# Side-chain substitutions in an antibody Fv against a MarR-type protein

The target is an HTH marR-type domain-containing protein from Cytophagales.

Target sequence (residues carry no prefix): MTDPEFDILDELYFVTPFAALRQKTGLPAAELTQHLRSLLERGLIRSYWPDPDTELAYEESSFGALSQDCLFLASKEGLLQHNTR

Starting Fv (heavy chain H:, light chain L:, each numbered sequentially): VH: QVQLVQSGAEVKKPGASVKVSCKGSGYTKTRDEMHWVRQAPGQRLEWIGEIDIGSGKPKYNQKFKGRVTLTVDISASTAYMELSSLRSEDTAVYYCARGLFKGLFSLLEIWGQGTLVTVSS VL: DVVMTQSPLSLPVTPGEPASISCRSSQSLLLGNGFTFLNWYLQKPGQSPQLLIYGASNRASGVPDRFSGSGSGTDFTLKISRVEAEDVGVYYCMQDLLDPPTFGQGTKVEIK

Modelled complex:
Amino acid sequence: MTDPEFDILDELYFVTPFAALRQKTGLPAAELTQHLRSLLERGLIRSYWPDPDTELAYEESSFGALSQDCLFLASKEGLLQHNTR
Amino acid sequence: QVQLVQSGAEVKKPGASVKVSCKGSGYTKTRDEMHWVRQAPGQRLEWIGEIDIGSGKPKYNQKFKGRVTLTVDISASTAYMELSSLRSEDTAVYYCARGLFKGLFSLLEIWGQGTLVTVSS
Amino acid sequence: DVVMTQSPLSLPVTPGEPASISCRSSQSLLLGNGFTFLNWYLQKPGQSPQLLIYGASNRASGVPDRFSGSGSGTDFTLKISRVEAEDVGVYYCMQDLLDPPTFGQGTKVEIK
């Protein structure tokens, strides 16, 4: 787990909108999107759209267009890996 | 979400297989999980595995790996658990339970009525 | 596997009296600074299990407020402030942090 990924997961104990996650991590939107894509592909986070109660299955082809309107939550596996350093 | 209805009781001989069905409603391509749990007479509950309803991806308790297969037919709103190479120790009531996420937690709030599987010679 | 140990295994009660059930896990069930993966189930005679408590202390939908859960790390308690006749059955704690999820032995609550 990279240092940016660790910082992102640290903020995802609760469902968190992209904008709030960007503010809390200080990452540029494009960079944050790339990390979120990697974490989704590895099953370490979950995504939600258009609201925090509607889970969105990750699709590579659509994620780039939707990412900034999504919310995110760590998965249990993501937090277990986060807590192992 | 409506009740989960399981197939009826089964009597099997050692070495046979059993396939238990679990019919619900509202199966969609969501991230809900179907869990399988068994209870031998007078014993504690034991988790067998889970399957992601939307993707069909299973996860098994290692204790049963190689003998259990979990599947889902989304169009029929039915999940299946198949257990092979049955032994007398597999005699139990088998439950399906639907897991719905609330934050980080997967909540098993909806359970089938149970299916008694008896393995005897 | 995480071993879940309940005490007592049998709990005769008088209606209207409080009841308390302990559960201990062989490993910590705490993740982060407030997430505890300990659930409580009730299995009434002849019925499927029903979820009572999740996350150590959160009541599931429709569960009466006479049920409460507490605890942290490895030591957990389920309390029933005033036992009613409908509360008889076997209570199980369950951990859902580490694979595989595992249950306690059960505590049989019955009217004496």

All structures and binding outcomes here are computed predictions, not measurements.

## Round 1

The pair L:F35E and L:F37S is predicted to weaken binding greatly. In the starting design, L:F35 lies against target Y13 and F14, and L:F37 against K76. The variant has no reliable pose, but replacing both rings with polar groups probably sacrifices nonpolar packing.

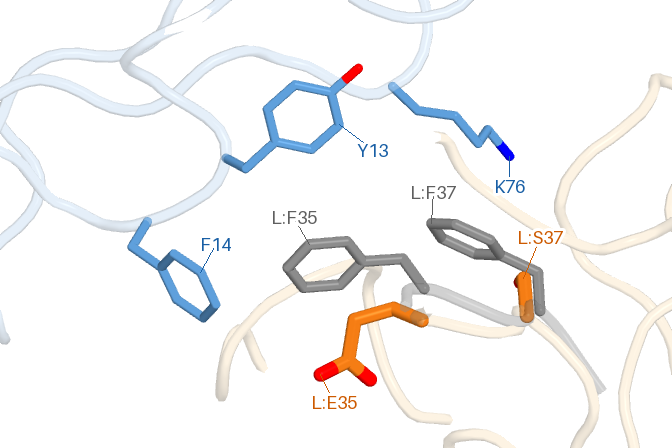
L:F35E and L:F37S overlaid on the earlier pose near Y13, F14 and K76, with old side chains gray, new ones orange and target residues blue. Throughout, dashed lines are the polar contacts of just the one model drawn; the text follows the consensus of the predictions, so the two can differ.

## Round 2

When it comes to H:R31D and H:F101Q, predicted binding gets much worse. H:R31 forms a salt bridge with E55, and H:F101 rests on R46. The variant cannot be placed confidently. Repulsion between aspartate and E55 is one possible cause, and loss of the ring beside R46 another.

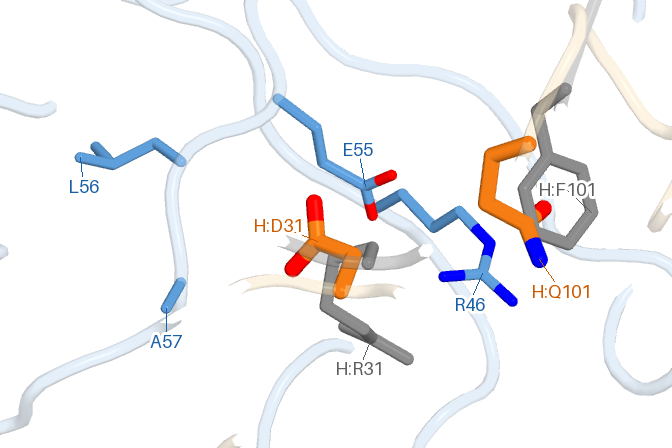
H:R31D and H:F101Q near target R46 and E55.

## Round 3

With L:F37E and L:L97Y, the binder is expected to bind far less tightly. Both original residues contact K76, and L:L97 also meets L80. Glutamate could in principle pair with the lysine, yet no dependable pose emerges. Lost packing or the bulk of tyrosine may outweigh that attraction.

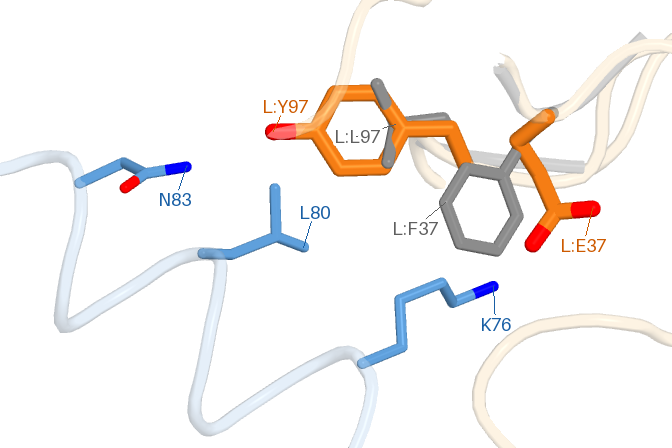
L:F37E and L:L97Y overlaid on the earlier pose near target K76, L80 and N83.

## Round 4

Under H:G103A, H:L104I, L:D96N and L:L97R, modelled binding suffers severely. Originally H:G103 grazes L73, H:L104 meets L73 and L79, L:D96 forms a salt bridge with K76, and L:L97 touches K76 and L80. The new arrangement is uncertain, although removing an acid and adding a base beside K76 is plausibly unfavorable.

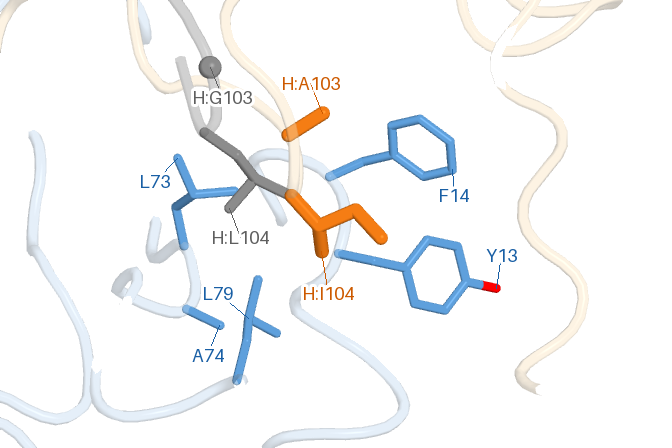
H:G103A and H:L104I near target Y13, L73 and L79.

## Round 5

The binder is changed by H:L104Y and L:D96G. What follows is a large predicted impairment, with no trustworthy pose. Tyrosine may fit poorly where leucine meets L73 and L79, and glycine lacks the carboxylate that pairs with K76. The starting Fv remains the best design so far.

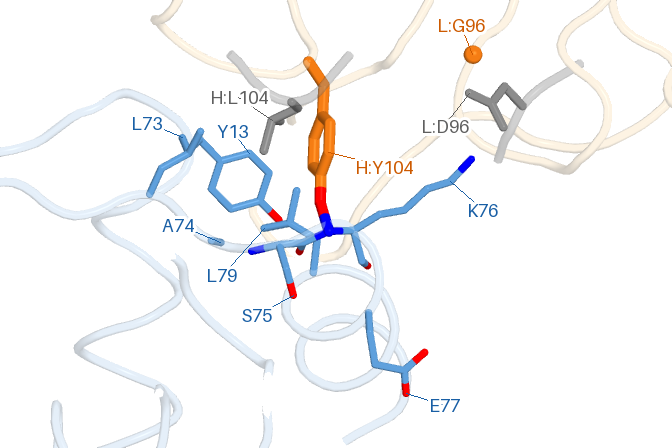
H:L104Y and L:D96G near target L73, K76 and L79.

## Round 6

Together, H:R31N, H:F101W, L:L31I and L:N33K are predicted to strengthen binding, and all are carried forward. L:N33 has no steady contact, whereas L:K33 forms a salt bridge with D10, hydrogen-bonds to its backbone and lies along Y13. Lysine suits such a site, having a nonpolar stem and a charged tip.

H:W101 stays on R46, L:I31 adds N83 to L79 and L80, and H:N31 touches E55 without the salt bridge. Elsewhere, H:L104 gains Y13 and the L:G32 backbone bonds to N83. The lysine is a likely contributor, but its effect is not isolated.

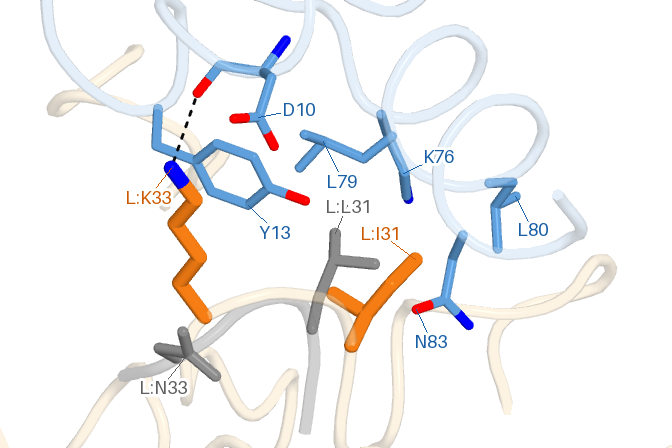
L:L31I and L:N33K near target D10, Y13, L79, L80 and N83.

## Round 7

As for L:I31D and L:K33T, predicted binding gets much worse than in the best design so far, and no pose is convincing. Aspartate would bring charge against the nonpolar L79 and L80, while the short, neutral threonine cannot reproduce the salt bridge to D10.

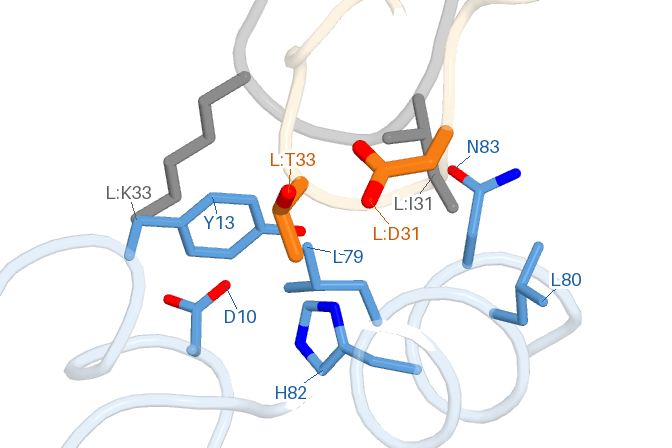
L:I31D and L:K33T overlaid on the earlier pose near target D10, Y13, L79 and L80.

## Round 8

With H:L104I and L:I31R, the binder is expected to bind far less tightly. Its placement is unresolved. Isoleucine branches closer to the backbone than leucine and may fit Y13, L73 and L79 less well, while arginine would put a charge beside L79 and L80.

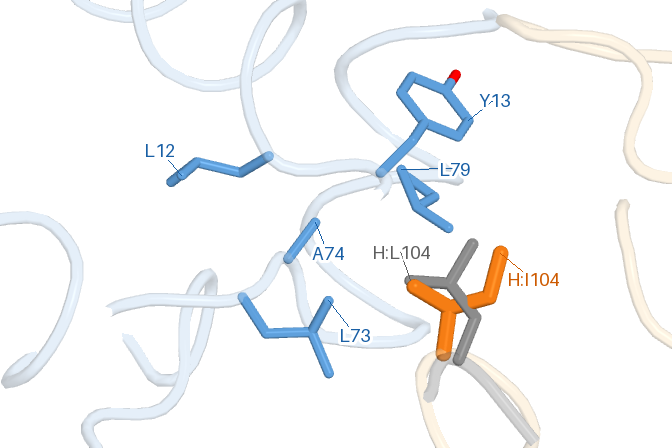
H:L104I near target Y13, L73 and L79.

## Round 9

In the case of L:G32Y, L:K33N, L:F35V and L:L97V, modelled binding suffers. L:Y32 adds packing against Y13, H82 and N83, but L:N33 gives up D10, L:V35 loses F14, and L:V97 only brushes L80. L:I31 also leaves L79. These losses apparently outweigh what the tyrosine adds.

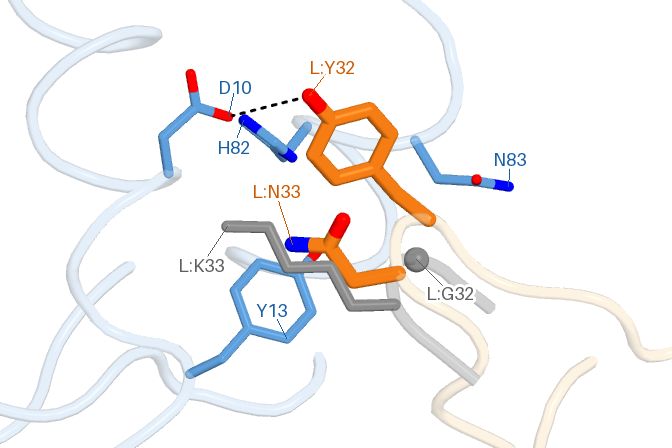
L:G32Y and L:K33N near target D10, Y13, H82 and N83.

## Round 10

The binder receives H:L104V and L:I31L, and the predicted result is impaired binding. L:L31 keeps the same partners, L79, L80 and N83. The shorter H:V104 retains L73 and L79 but no longer reaches Y13, making it the likelier cause.

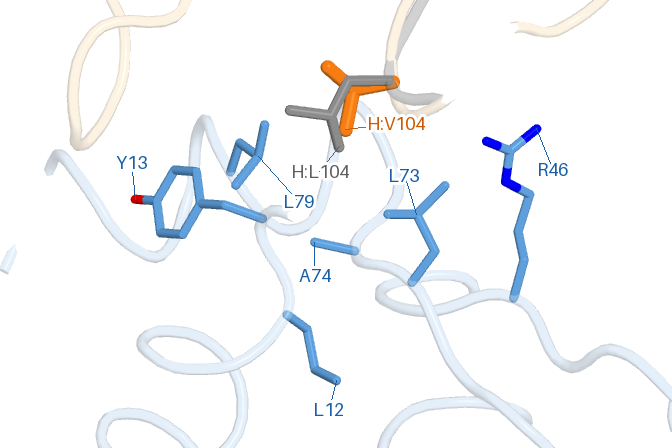
H:L104V near target Y13, L73 and L79.

## Round 11

The pair H:N31R and L:I31L is predicted to strengthen binding, and both are kept. H:R31 rests on E55, as the asparagine does. L:L31 holds L79 and L80 and takes over the backbone hydrogen bond to N83 from L:G32, while L:L97 regains K76. These small shifts do not clearly explain the gain. The best design so far now differs from the start only by H:F101W and L:N33K.

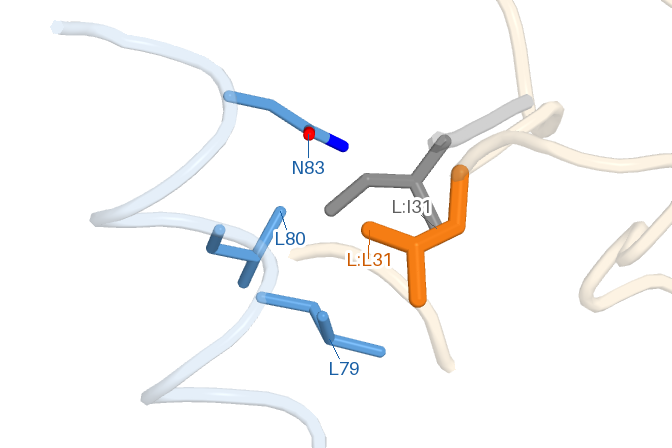
L:I31L near target L79, L80 and N83.

## Round 12

When it comes to L:F35V and L:L97S, predicted binding gets worse. Valine keeps Y13 but loses F14, and serine leaves K76 and scarcely reaches L80. The pose shifts, drawing L:L31 off L79 and L80 and bringing H:K59 near the like-charged K76. The larger side chains may help hold the binder's orientation.

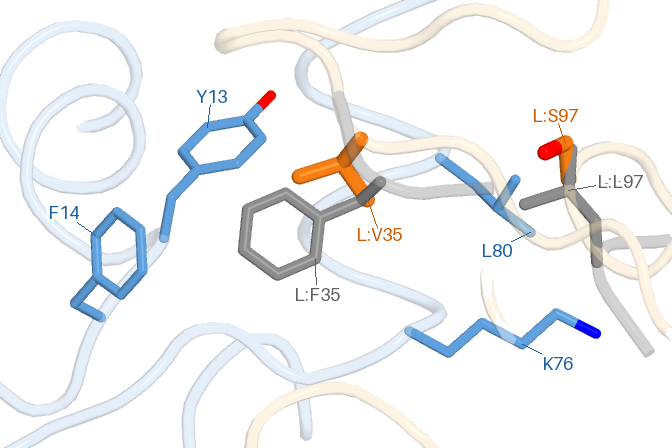
L:F35V and L:L97S near target Y13, F14, K76 and L80.

## Round 13

With H:G103R, L:L31Y, L:F35L and L:L97I, the binder is expected to bind far less tightly. No reliable pose is available to apportion the loss. Arginine may crowd the site where the H:G103 backbone bonds to R46, and tyrosine may be too large against L79 and L80. The other substitutions reshape side chains that meet Y13, F14, K76 and L80.

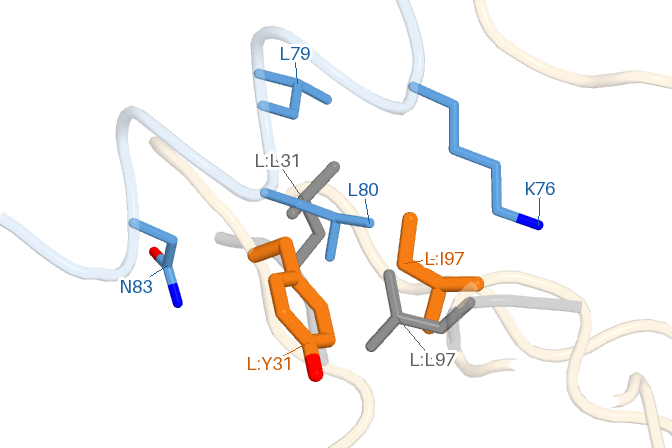
L:L31Y and L:L97I near target K76, L79, L80 and N83.

## Round 14

Under H:L104I and L:F35W, modelled binding suffers greatly. H:I104 trades Y13 and L73 for S75 and K76, and L:W35 trades F14 for L79. The hydrogen bonds from L:L31 to N83 and from L:K33 to D10 disappear. Both positions remain hydrophobic, which suggests that shape matters here.

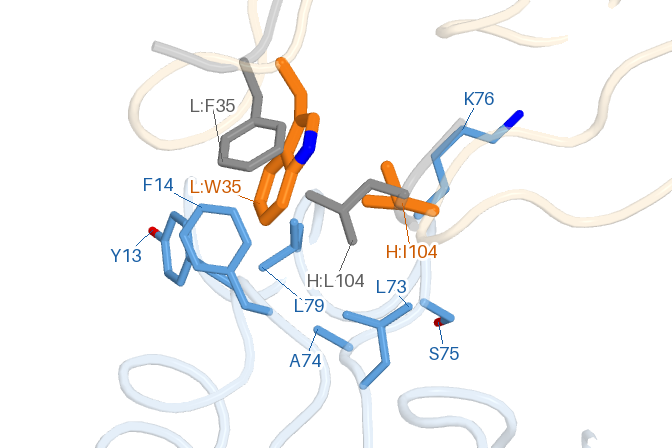
H:L104I and L:F35W near target Y13, F14, L73, K76 and L79.

## Round 15

The binder is changed by H:R31Y, H:W101Y, L:K33V and L:F35L. A large predicted impairment follows. The tyrosines maintain contact with E55 and R46, and H:Y101 adds a hydrogen bond to the latter. However, L:V33 loses D10 and Y13, L:L35 loses F14, and H:L104 slips off Y13 and L73. Removal of the lysine is again a plausible cause.

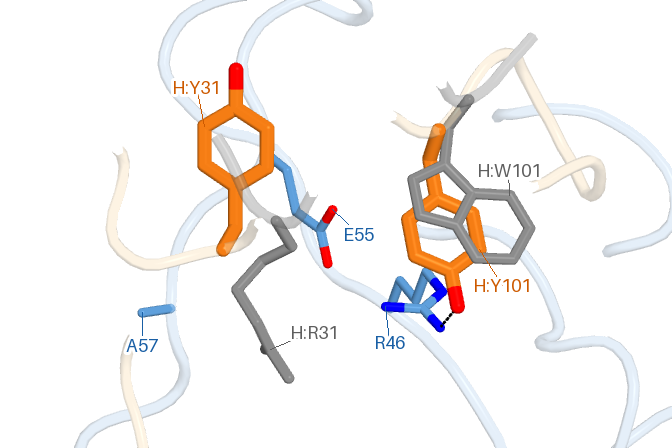
H:R31Y and H:W101Y near target R46 and E55.

## Round 16

The pair H:G103Q and L:D96W is predicted to weaken binding sharply. H:Q103 loses glycine's backbone hydrogen bond to R46 and only skims L73. L:W96 preserves the backbone bond to K76 but offers no complementary charge, and L:L97 loses contact with that lysine. Added bulk at either site may be responsible.

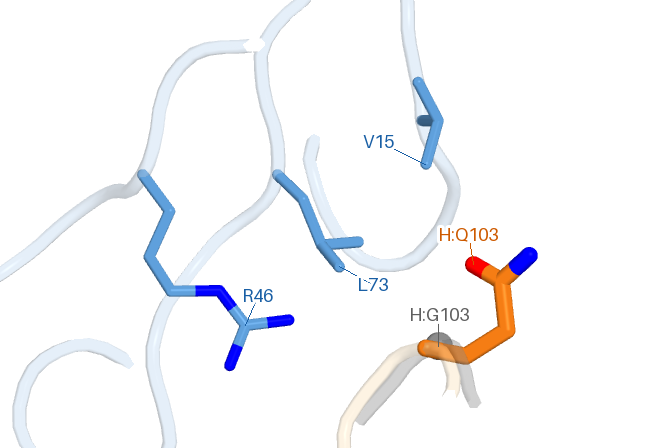
H:G103Q near target V15, R46 and L73.

## Round 17

As for L:G32K and L:F35L, predicted binding gets better, and both are carried forward. Where glycine merely grazes Y13, L:K32 lies against F6, H82 and N83 and makes a backbone hydrogen bond to N83. L:L35 keeps Y13 and exchanges F14 for L79. L:F37 also gains L79 and L:D96 regains its salt bridge to K76, although L:L31 leaves L79 and L80 and now touches N83 without its hydrogen bond.

The lysine appears to contribute reach and packing, since it has no acidic partner. L:F35L also occurs in the much weaker variants of rounds 13 and 15, so its own effect is unclear.

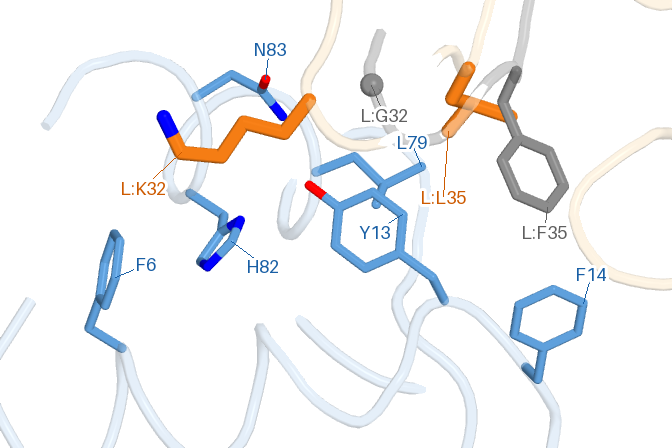
L:G32K and L:F35L near target F6, Y13, L79, H82 and N83.

## Round 18

With H:I53P, H:K57S, H:W101H and L:K32G, the binder is expected to bind less tightly. Positions H:53 and H:57 have no lasting target contact in either form, and H:H101 stays on R46, adding a hydrogen bond. L:G32 relinquishes F6, H82 and N83, L:K33 loses its salt bridge, and L:L35 leaves L79. These losses offer the readiest explanation, even though L:L31 returns to L79 and L80.

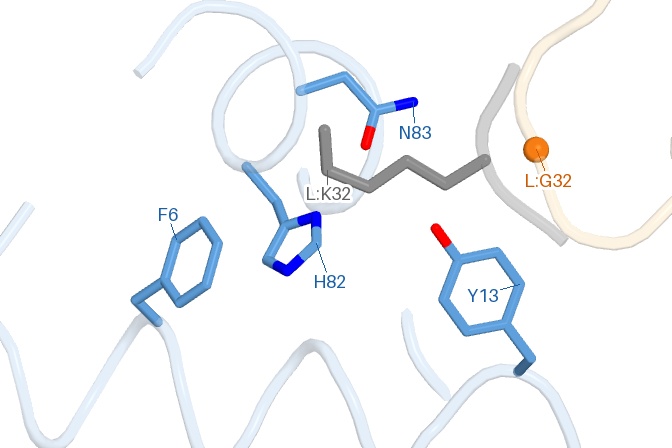
L:K32G near target F6, Y13, H82 and N83.

## The final design

The best design overall comes from round 17. It carries H:F101W, L:G32K, L:N33K and L:F35L, and is predicted to bind far better than the start.

Final sequence: VH: QVQLVQSGAEVKKPGASVKVSCKGSGYTKTRDEMHWVRQAPGQRLEWIGEIDIGSGKPKYNQKFKGRVTLTVDISASTAYMELSSLRSEDTAVYYCARGLWKGLFSLLEIWGQGTLVTVSS VL: DVVMTQSPLSLPVTPGEPASISCRSSQSLLLKKGLTFLNWYLQKPGQSPQLLIYGASNRASGVPDRFSGSGSGTDFTLKISRVEAEDVGVYYCMQDLLDPPTFGQGTKVEIK

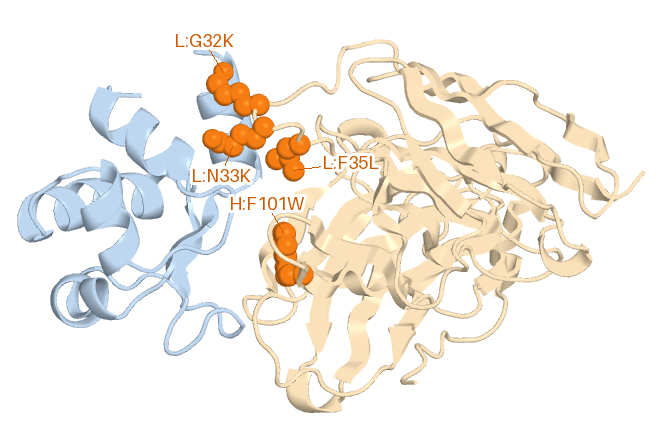
The final complex, with the target pale blue, the binder pale orange and side chains that differ from the start as orange spheres.

## What the target wants

The predictions favor long side chains in the first light-chain loop: lysine at L:32 to reach F6, H82 and N83, and lysine at L:33 to pair with D10 and lie along Y13. Around Y13, L73, L79, L80 and N83, they favor closely fitting nonpolar groups, namely leucine at H:104, L:31 and L:97, leucine or phenylalanine at L:35, and phenylalanine at L:37. The other charged target residues are best met by aspartate at L:96 for K76, arginine at H:31 for E55, and an aromatic ring at H:101 for R46, with glycine retained at H:103.

The predictions disfavor isoleucine, valine or tyrosine at H:104, charge at L:31, shorter side chains at L:33 or L:97, and loss of the acid at L:96. Every round combines substitutions, so these preferences are inferences from the series as a whole.